# Mutating a minibinder against [Ribosomal protein bS18]-alanine N-acetyltransferase

The target is [Ribosomal protein bS18]-alanine N-acetyltransferase from Eubacteriales.

Target sequence: MTGMNSQNRIRYMTDEDVGDVCRIDAASFAKPWQQEEFIKAVHREDTIYLVADSGSAIVGFCGLWCSMEDADLCHIAVAPEQRSQGIATQLLGMAITECEHRGVKRILLEVRASNTAAIHCYHQMGFVQIGIRKKYYSQPKEDALLLEHQITNN

Starting binder: MTLRIEFKDGRVFVDADDFFGDDYYEEGLLLFDALDYLKELVRSLDDDDEIVVEADGPDRNAFPLRRRLDRIRDQ

Predicted structure:
């Protein structure tokens, strides 16, 4: 068991990470981004794209879009074989810290209503539900919960 | 007038036909290219103009894009 004494390094995504990130994205979402999208995201001033680096592999990533005092958590995924090891929490922790550094005051996201593991993780990180997008998702058709984290230190 | 934005097959299609004619929606753009293109257009919209964002199936970026455009329009 490699997780007992090891820590993932949470760091900014680079071009060299994008191949691994694309594989995790494709394993996690029905409509994965093309490599060019991640390359563009990495080089923008108005985004935060982070990876979880185990030292031997990229095991997760997240991406946020910042606009003034708001940010949208648009991407978060953990490699399937690495789930339930706190990697999403580690990514979110650094994402919140980096948002605070940029003067962001709130982070918004949508999540499938049935994704109880992700919702639990978001609640533990201080996100609260502020709305519902009825029948937002398809295959299967499902509501999305709109969650918000307010950054009170700004 | 209505500015229509569609997420399809990992690309963004912009229908600005009401504003510029048919040529503006025939090619799918990468997301950030679409956002950069749309920033200038949405600043010029009148209060009566509408922005419609649709996806062919779920797209995790549709609402974040719409929120970003609304913020730009309100500046």
């Amino acid at each position: 068991m490699t997780g007992m004494n090891s820590q993932n390094r949470i760091r900014y995504m680079t071009d060299e990470d994008v191949g691994d990130v694309c594989r995790i994205d494709a394993a996690s979402f029905a409509k994965p981004w093309q490599q060019e999208e991640f390359i563009k995201a990495v080089h923008r001033e108005d985004t935060i794209y982070l990876v979880a680096d185990s030292g031997s592999a990229i095991v997760g990533f997240c991406g946020l879009w910042c606009s003034m005092e708001d940010a949208d958590l648009c991407h978060i995924a953990v490699a399937p074989e690495q789930r339930s090891q706190g990697i999403a929490t580690q990514l979110l922790g650094m994402a919140i810290t980096e948002c605070e550094h940029r003067g962001v005051k709130r982070i918004l996201l949508e999540v499938r209503a049935s994704n109880t593991a992700a919702i639990h993780c978001y609640h533990q990180m201080g996100f609260v539900q502020i709305g519902i997008r009825k029948k937002y998702y398809s295959q299967p058709k499902e509501d999305a919960l709109l969650l918000e984290h307010q950054i009170t230190n700004n | 007038m209505t500015l229509r934005i569609e997420f399809k097959d990992g690309r963004v299609f912009v229908d600005a036909d009401d504003f510029f004619g048919d040529d503006y929606y025939e090619e799918g753009l990468l997301l950030f290219d679409a956002l950069d293109y749309l920033k200038e257009l949405v600043r010029s919209l009148d209060d009566d103009d509408e922005i419609v964002v649709e996806a062919d199936g779920p797209d995790r970026n549709a609402f974040p894009l719409r929120r970003r455009l609304d913020r730009i329009r309100d500046q």

Every structure and every effect on binding here comes from computational prediction, not from measurement.

## Round 1: R68I

In the binder's second helix, R68 forms a salt bridge with target D46 and touches S67, but also sits near the positively charged R44. So here's the deal with R68I: it is predicted to bind better, and it becomes the parent sequence.

I68 packs against target W65 and S67. Removing the charge repulsion and adding hydrophobic contact probably outweighs the lost salt bridge.

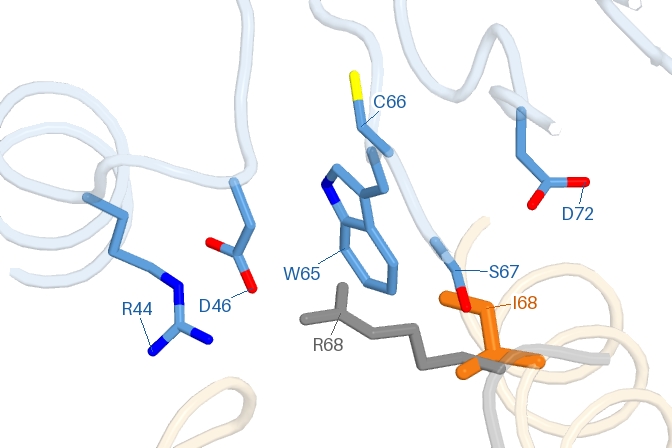
R68I near target R44, D46, W65 and S67, with the old side chain gray, the new one orange and target residues blue. Each close-up shows one of several predicted models, with close polar atoms joined by dashes; some don't hold up in repeat predictions, and the text doesn't count them.

## Round 2: L30F and D56L

Both are binder loop positions. L30 rests against target E36, E37 and K40, while D56 makes a salt bridge and a backbone hydrogen bond with target K31. The computed verdict is strongly destabilizing for binding, so the parent stays.

F30 loses K40, L56 has no lasting contact, and the binder shifts, giving up some contacts with target W33 and W65. Either mutation could be responsible.

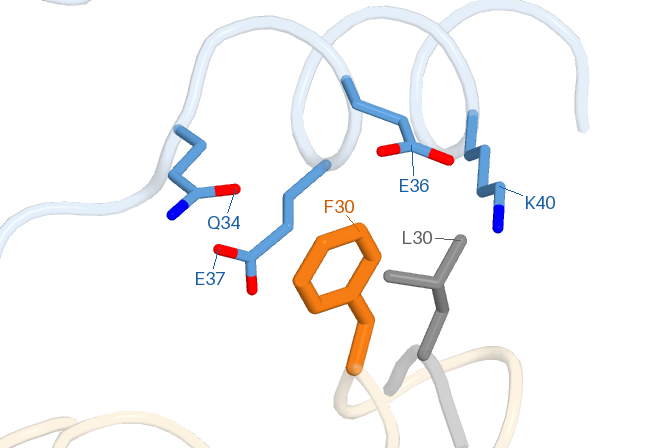
L30F beside target E36, E37 and K40.

## Round 3: Y25P and F63P

The binder's loop residue Y25 has no consistent target contact, while F63, early in the second helix, lies against target R133 and Y136. Together, the mutations leave a stronger predicted binder, and both carry forward.

P63 touches target E110 and Y136, and P25 stays out of contact. Proline often suits the first turn of a helix, which may help, but this round cannot separate the two mutations.

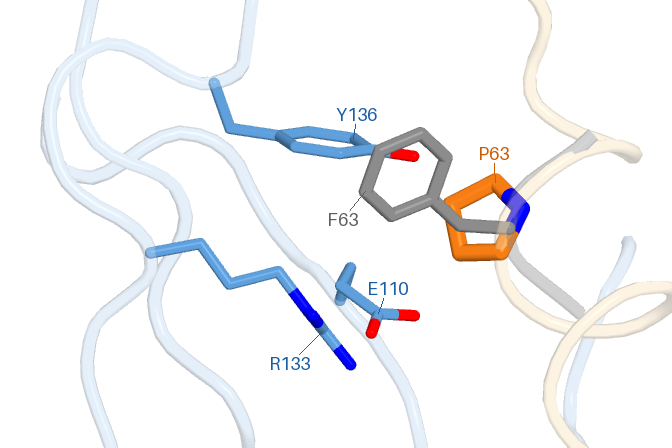
F63P among target E110, R133 and Y136.

## Round 4: P64H

Next along that helix, binder P64 nestles against target W65, D72 and C74. In the prediction, P64H performs far worse than the parent sequence and is dropped.

H64 keeps W65 and C74 but loses D72, and binder P58 loses its backbone hydrogen bond to target K31. Histidine is probably too bulky for this spot.

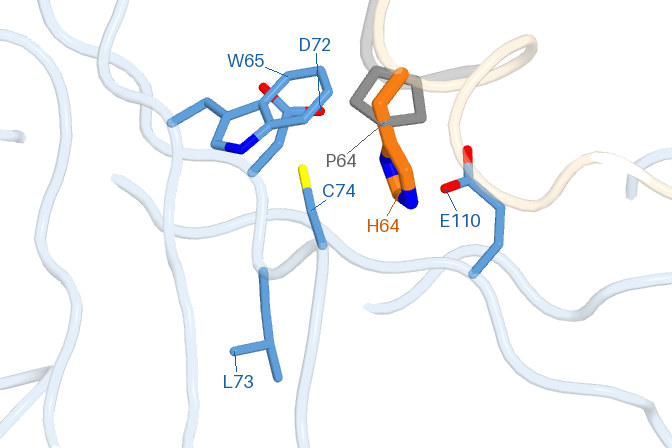
P64H facing target W65, D72 and C74.

## Round 5: N61F and I72Y

At opposite ends of the binder's second helix, N61 touches target W33 and W65, and I72 touches target M68. The pair is predicted to be a neutral change and is not kept.

F61 extends its reach to target C74 and H75, and Y72 stays on M68. However, binder L31 loses target W33, so gains and losses may cancel.

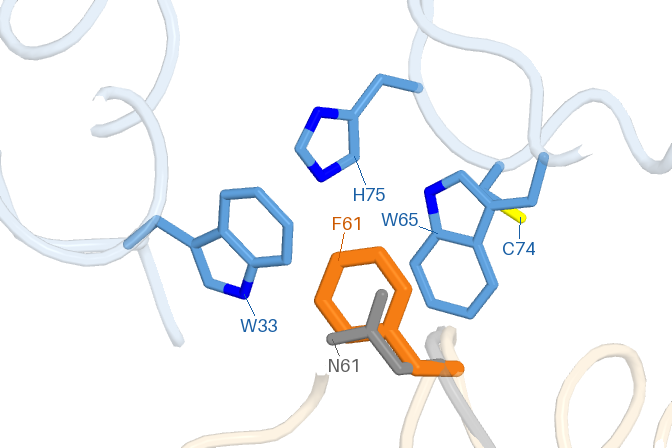
N61F with target W33, W65, C74 and H75.

## Round 6: N61F, P64A and I72Y

The same pair returns with alanine replacing binder P64, which contacts target W65, D72 and C74. Relative to the parent sequence, this variant is expected to bind about the same, and the parent stands.

A64 holds W65 and D72 but lets go of C74. Only P64A distinguishes this variant from round 5, suggesting that small size matters more here than proline's ring.

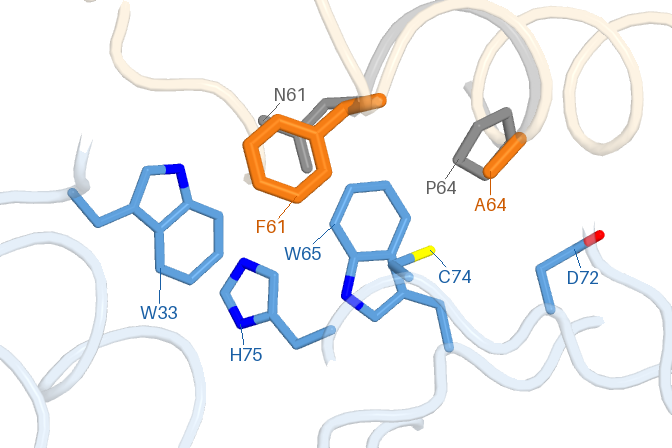
N61F and P64A against target W33, W65, D72, C74 and H75.

## Round 7: L30R, R60V and I68F

Binder L30 lies on target E36 and E37, and I68 on W65 and S67. The binder's loop residue R60 pairs with target D25 and touches F29 and H75. Here's the deal with this trio: predicted binding is far worse, and it is discarded.

The variant cannot be placed reliably on the target, so contacts cannot tell us which mutation does the damage.

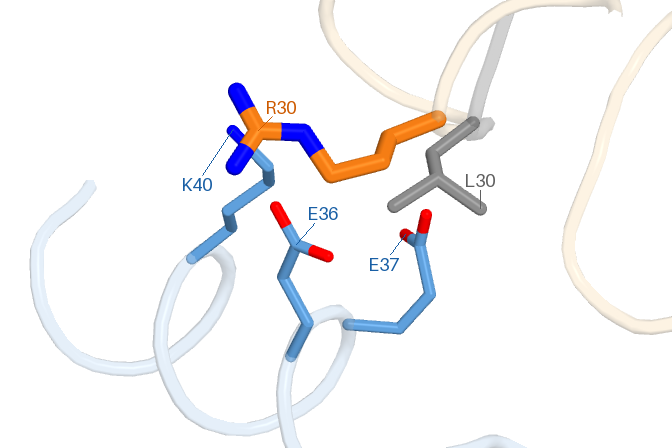
L30R near target E36, E37 and K40, with the variant overlaid on the earlier design's pose.

## Round 8: N61G

Binder N61 sits against the target's W33 and W65. The modelled verdict on glycine is destabilizing for binding, so asparagine stays.

G61 only grazes W65. These tryptophans probably need a side chain to cover them, and glycine may also loosen the start of the helix.

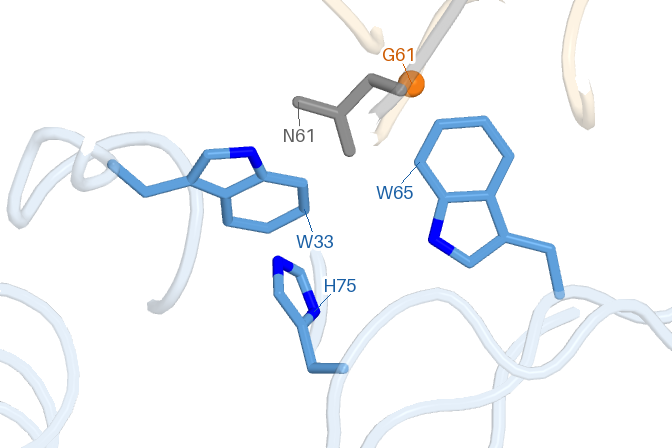
N61G next to target W33, W65 and H75.

## Round 9: R67H

From the binder's second helix, R67 forms salt bridges with target D72 and E110 and touches L108, with target R133 close by. R67H leaves a weaker predicted binder and is set aside.

H67 touches and hydrogen-bonds to D72 alone. Shorter and mostly uncharged, histidine seems unable to link the two acids as arginine does.

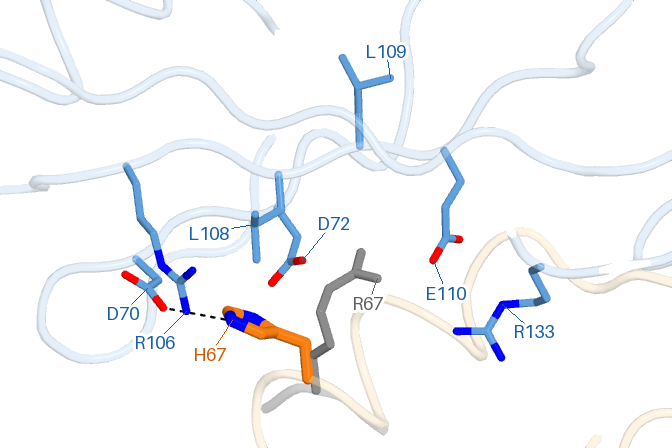
R67H with target D72, L108, E110 and R133.

## Round 10: G57L, P58L and R71G

In a binder loop, G57 brushes target K31 and S138, while P58 makes a backbone hydrogen bond with K31 and touches S138. In the second helix, binder R71 rests on target M68 and pairs with D70 and D72. The variant is predicted to perform far worse than the parent sequence, which stays.

No dependable binding pose emerges. A reshaped loop or lost salt bridges could explain this, but neither is tested alone.

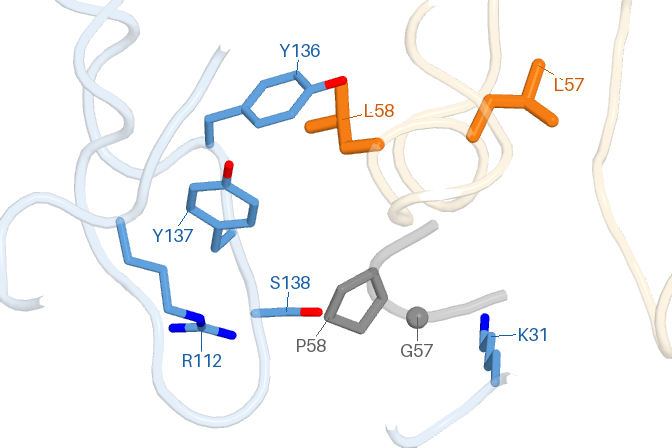
G57L and P58L near target K31, Y136, Y137 and S138, with the variant superimposed on the earlier design's pose.

## Round 11: D33W

In the binder's first helix, D33 forms a salt bridge with target K40. The calculation marks D33W as a much worse binder, and it goes no further.

The tryptophan leans on target E36 and K40, but a large aromatic ring is probably a poor substitute for a matching charge on this polar surface.

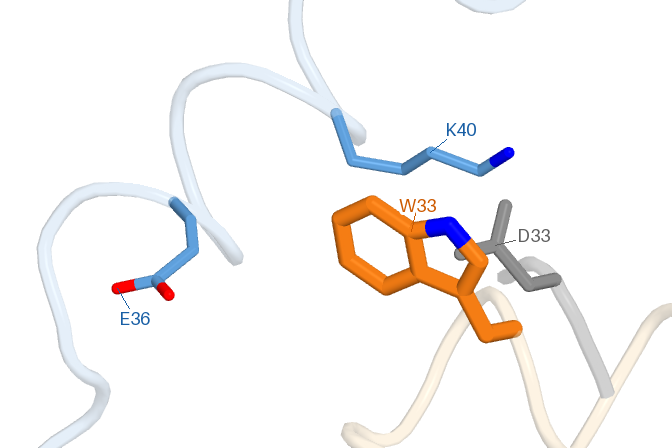
D33W beside target E36 and K40.

## Round 12: D36Y

One helical turn later, binder D36 pairs with target R44. Relative to the parent sequence, D36Y is expected to bind far worse, so the aspartate remains.

Y36 finds no lasting partner, and binder R71 and I72 lose touch with target M68. The salt bridge likely helps hold the binder in position.

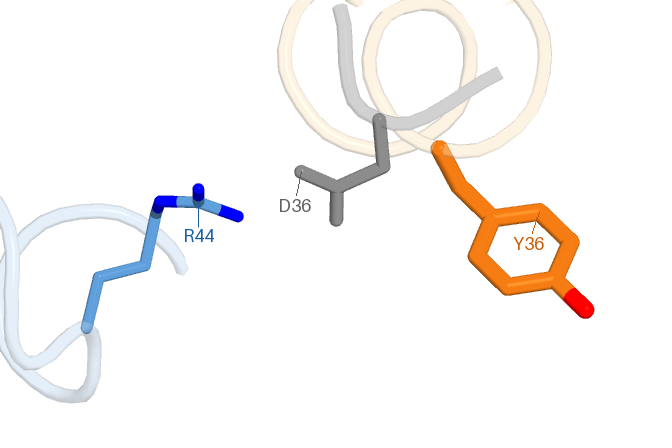
D36Y near target R44.

## Round 13: R60Q and N61F

Binder R60 pairs with target D25 and touches F29 and H75, while its neighbor N61 lies on target W33 and W65. The deal with this variant is that predicted binding stays about the same, and the parent is retained.

Q60 keeps F29 and hydrogen-bonds to the backbone of target C74, while F61 again adds C74 and H75. The D25 salt bridge appears replaceable, at least alongside F61.

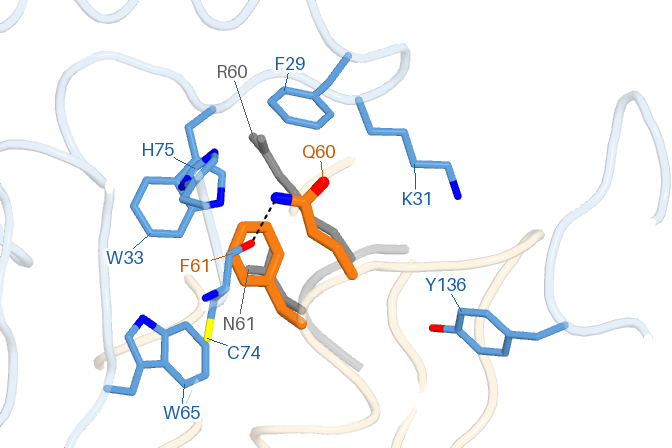
R60Q and N61F among target F29, W33, W65, C74 and H75.

## Round 14: L30M and R60W

Binder L30 contacts target E36 and E37, and R60 reaches target D25, F29 and H75. The computed verdict is sharply destabilizing for binding, and neither mutation is kept.

M30 retains only E37, and W60 lies on target F29 and K31. Binder L31 loses target W65, and N61 loses W33. Tryptophan's bulk may disturb this packing, though L30M could contribute.

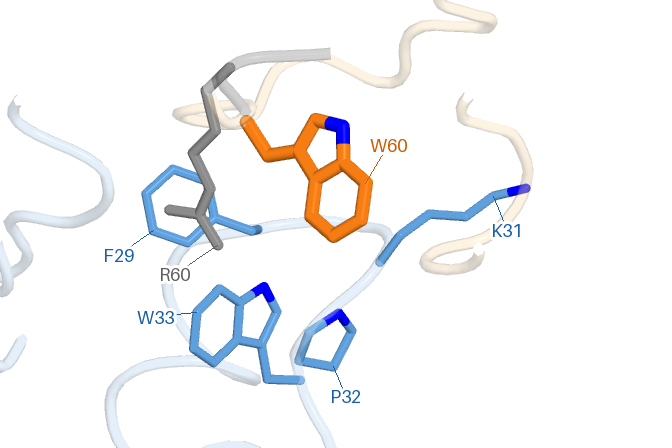
R60W near target F29, K31, P32 and W33, with the old binder laid onto the new pose.

## Round 15: D18G, F20A and I72Y

The binder's loop residues D18 and F20 make no regular target contact, while I72 touches target M68. These mutations leave a stronger predicted binder, which becomes the parent sequence.

G18 and A20 remain out of contact, and Y72 stays on M68. Binder P58 now touches target Y136, and N61 and R71 hydrogen-bond to target W33 and S67, respectively. I72Y brought no net gain alongside N61F, so the loop mutations may help indirectly, but credit cannot be assigned.

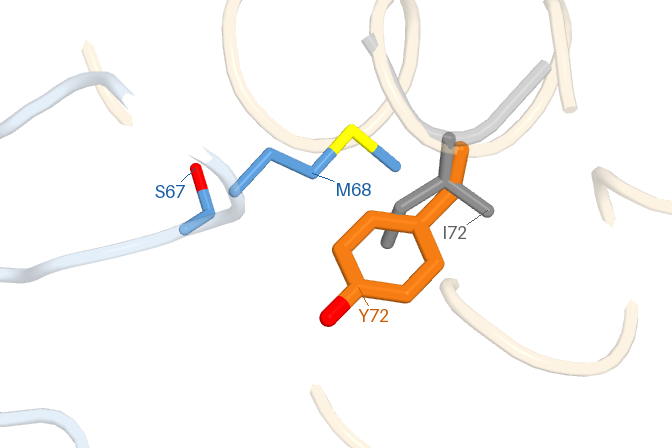
I72Y beside target S67 and M68.

## Round 16: L31F and P63F

In the binder's first helix, L31 packs on target W33 and W65 and makes a backbone hydrogen bond with E37. Binder P63 touches target E110, R133 and Y136. The variant is predicted to perform worse than the parent sequence and is not adopted.

Both phenylalanines keep those partners, but binder K39 loses a salt bridge to target D46, and P58 loses target K31 and Y136. The larger rings may displace their neighbors, though either mutation could be the cause.

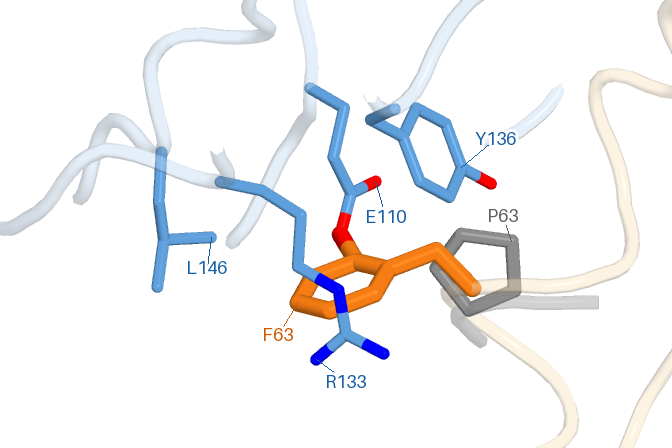
P63F against target E110, R133, Y136 and L146.

## The final design

The best design overall comes from round 15 and carries D18G, F20A, Y25P, F63P, R68I and I72Y. It is predicted to bind far better than the starting binder, with a confidently modelled interface.

Final binder: MTLRIEFKDGRVFVDADGFAGDDYPEEGLLLFDALDYLKELVRSLDDDDEIVVEADGPDRNAPPLRRILDRYRDQ

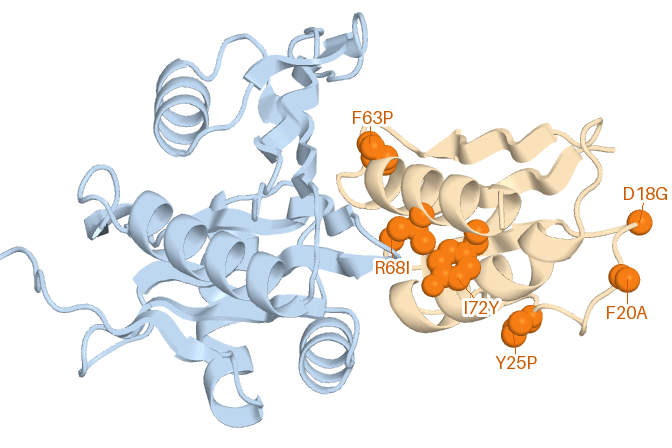
The final complex, with the target pale blue, the binder pale orange and side chains that differ from the start as orange spheres.

## What this target wants

The predictions favor covering target W33 and W65, a job shared by binder L31, F32, N61, P64 and I68. Position 68 prefers isoleucine to arginine. Position 61 tolerates asparagine or phenylalanine but suffers with glycine, and position 64 suits something small, such as proline or alanine.

Around that patch, they favor matched charges: binder D33 with target K40, D36 with R44, and R67 with D72 and E110. Binder R71 also pairs with target D70 and D72, though it is never mutated alone. Position 60 seems to suit a long polar side chain, arginine or possibly glutamine.

Avoid aromatic rings in place of binder D33 and D36, and histidine at 64 or 67. With less certainty, since the evidence comes from combined mutations, the predictions also favor keeping the binder's L30, L31, P63 and the loop from D56 to P58 that meets target K31.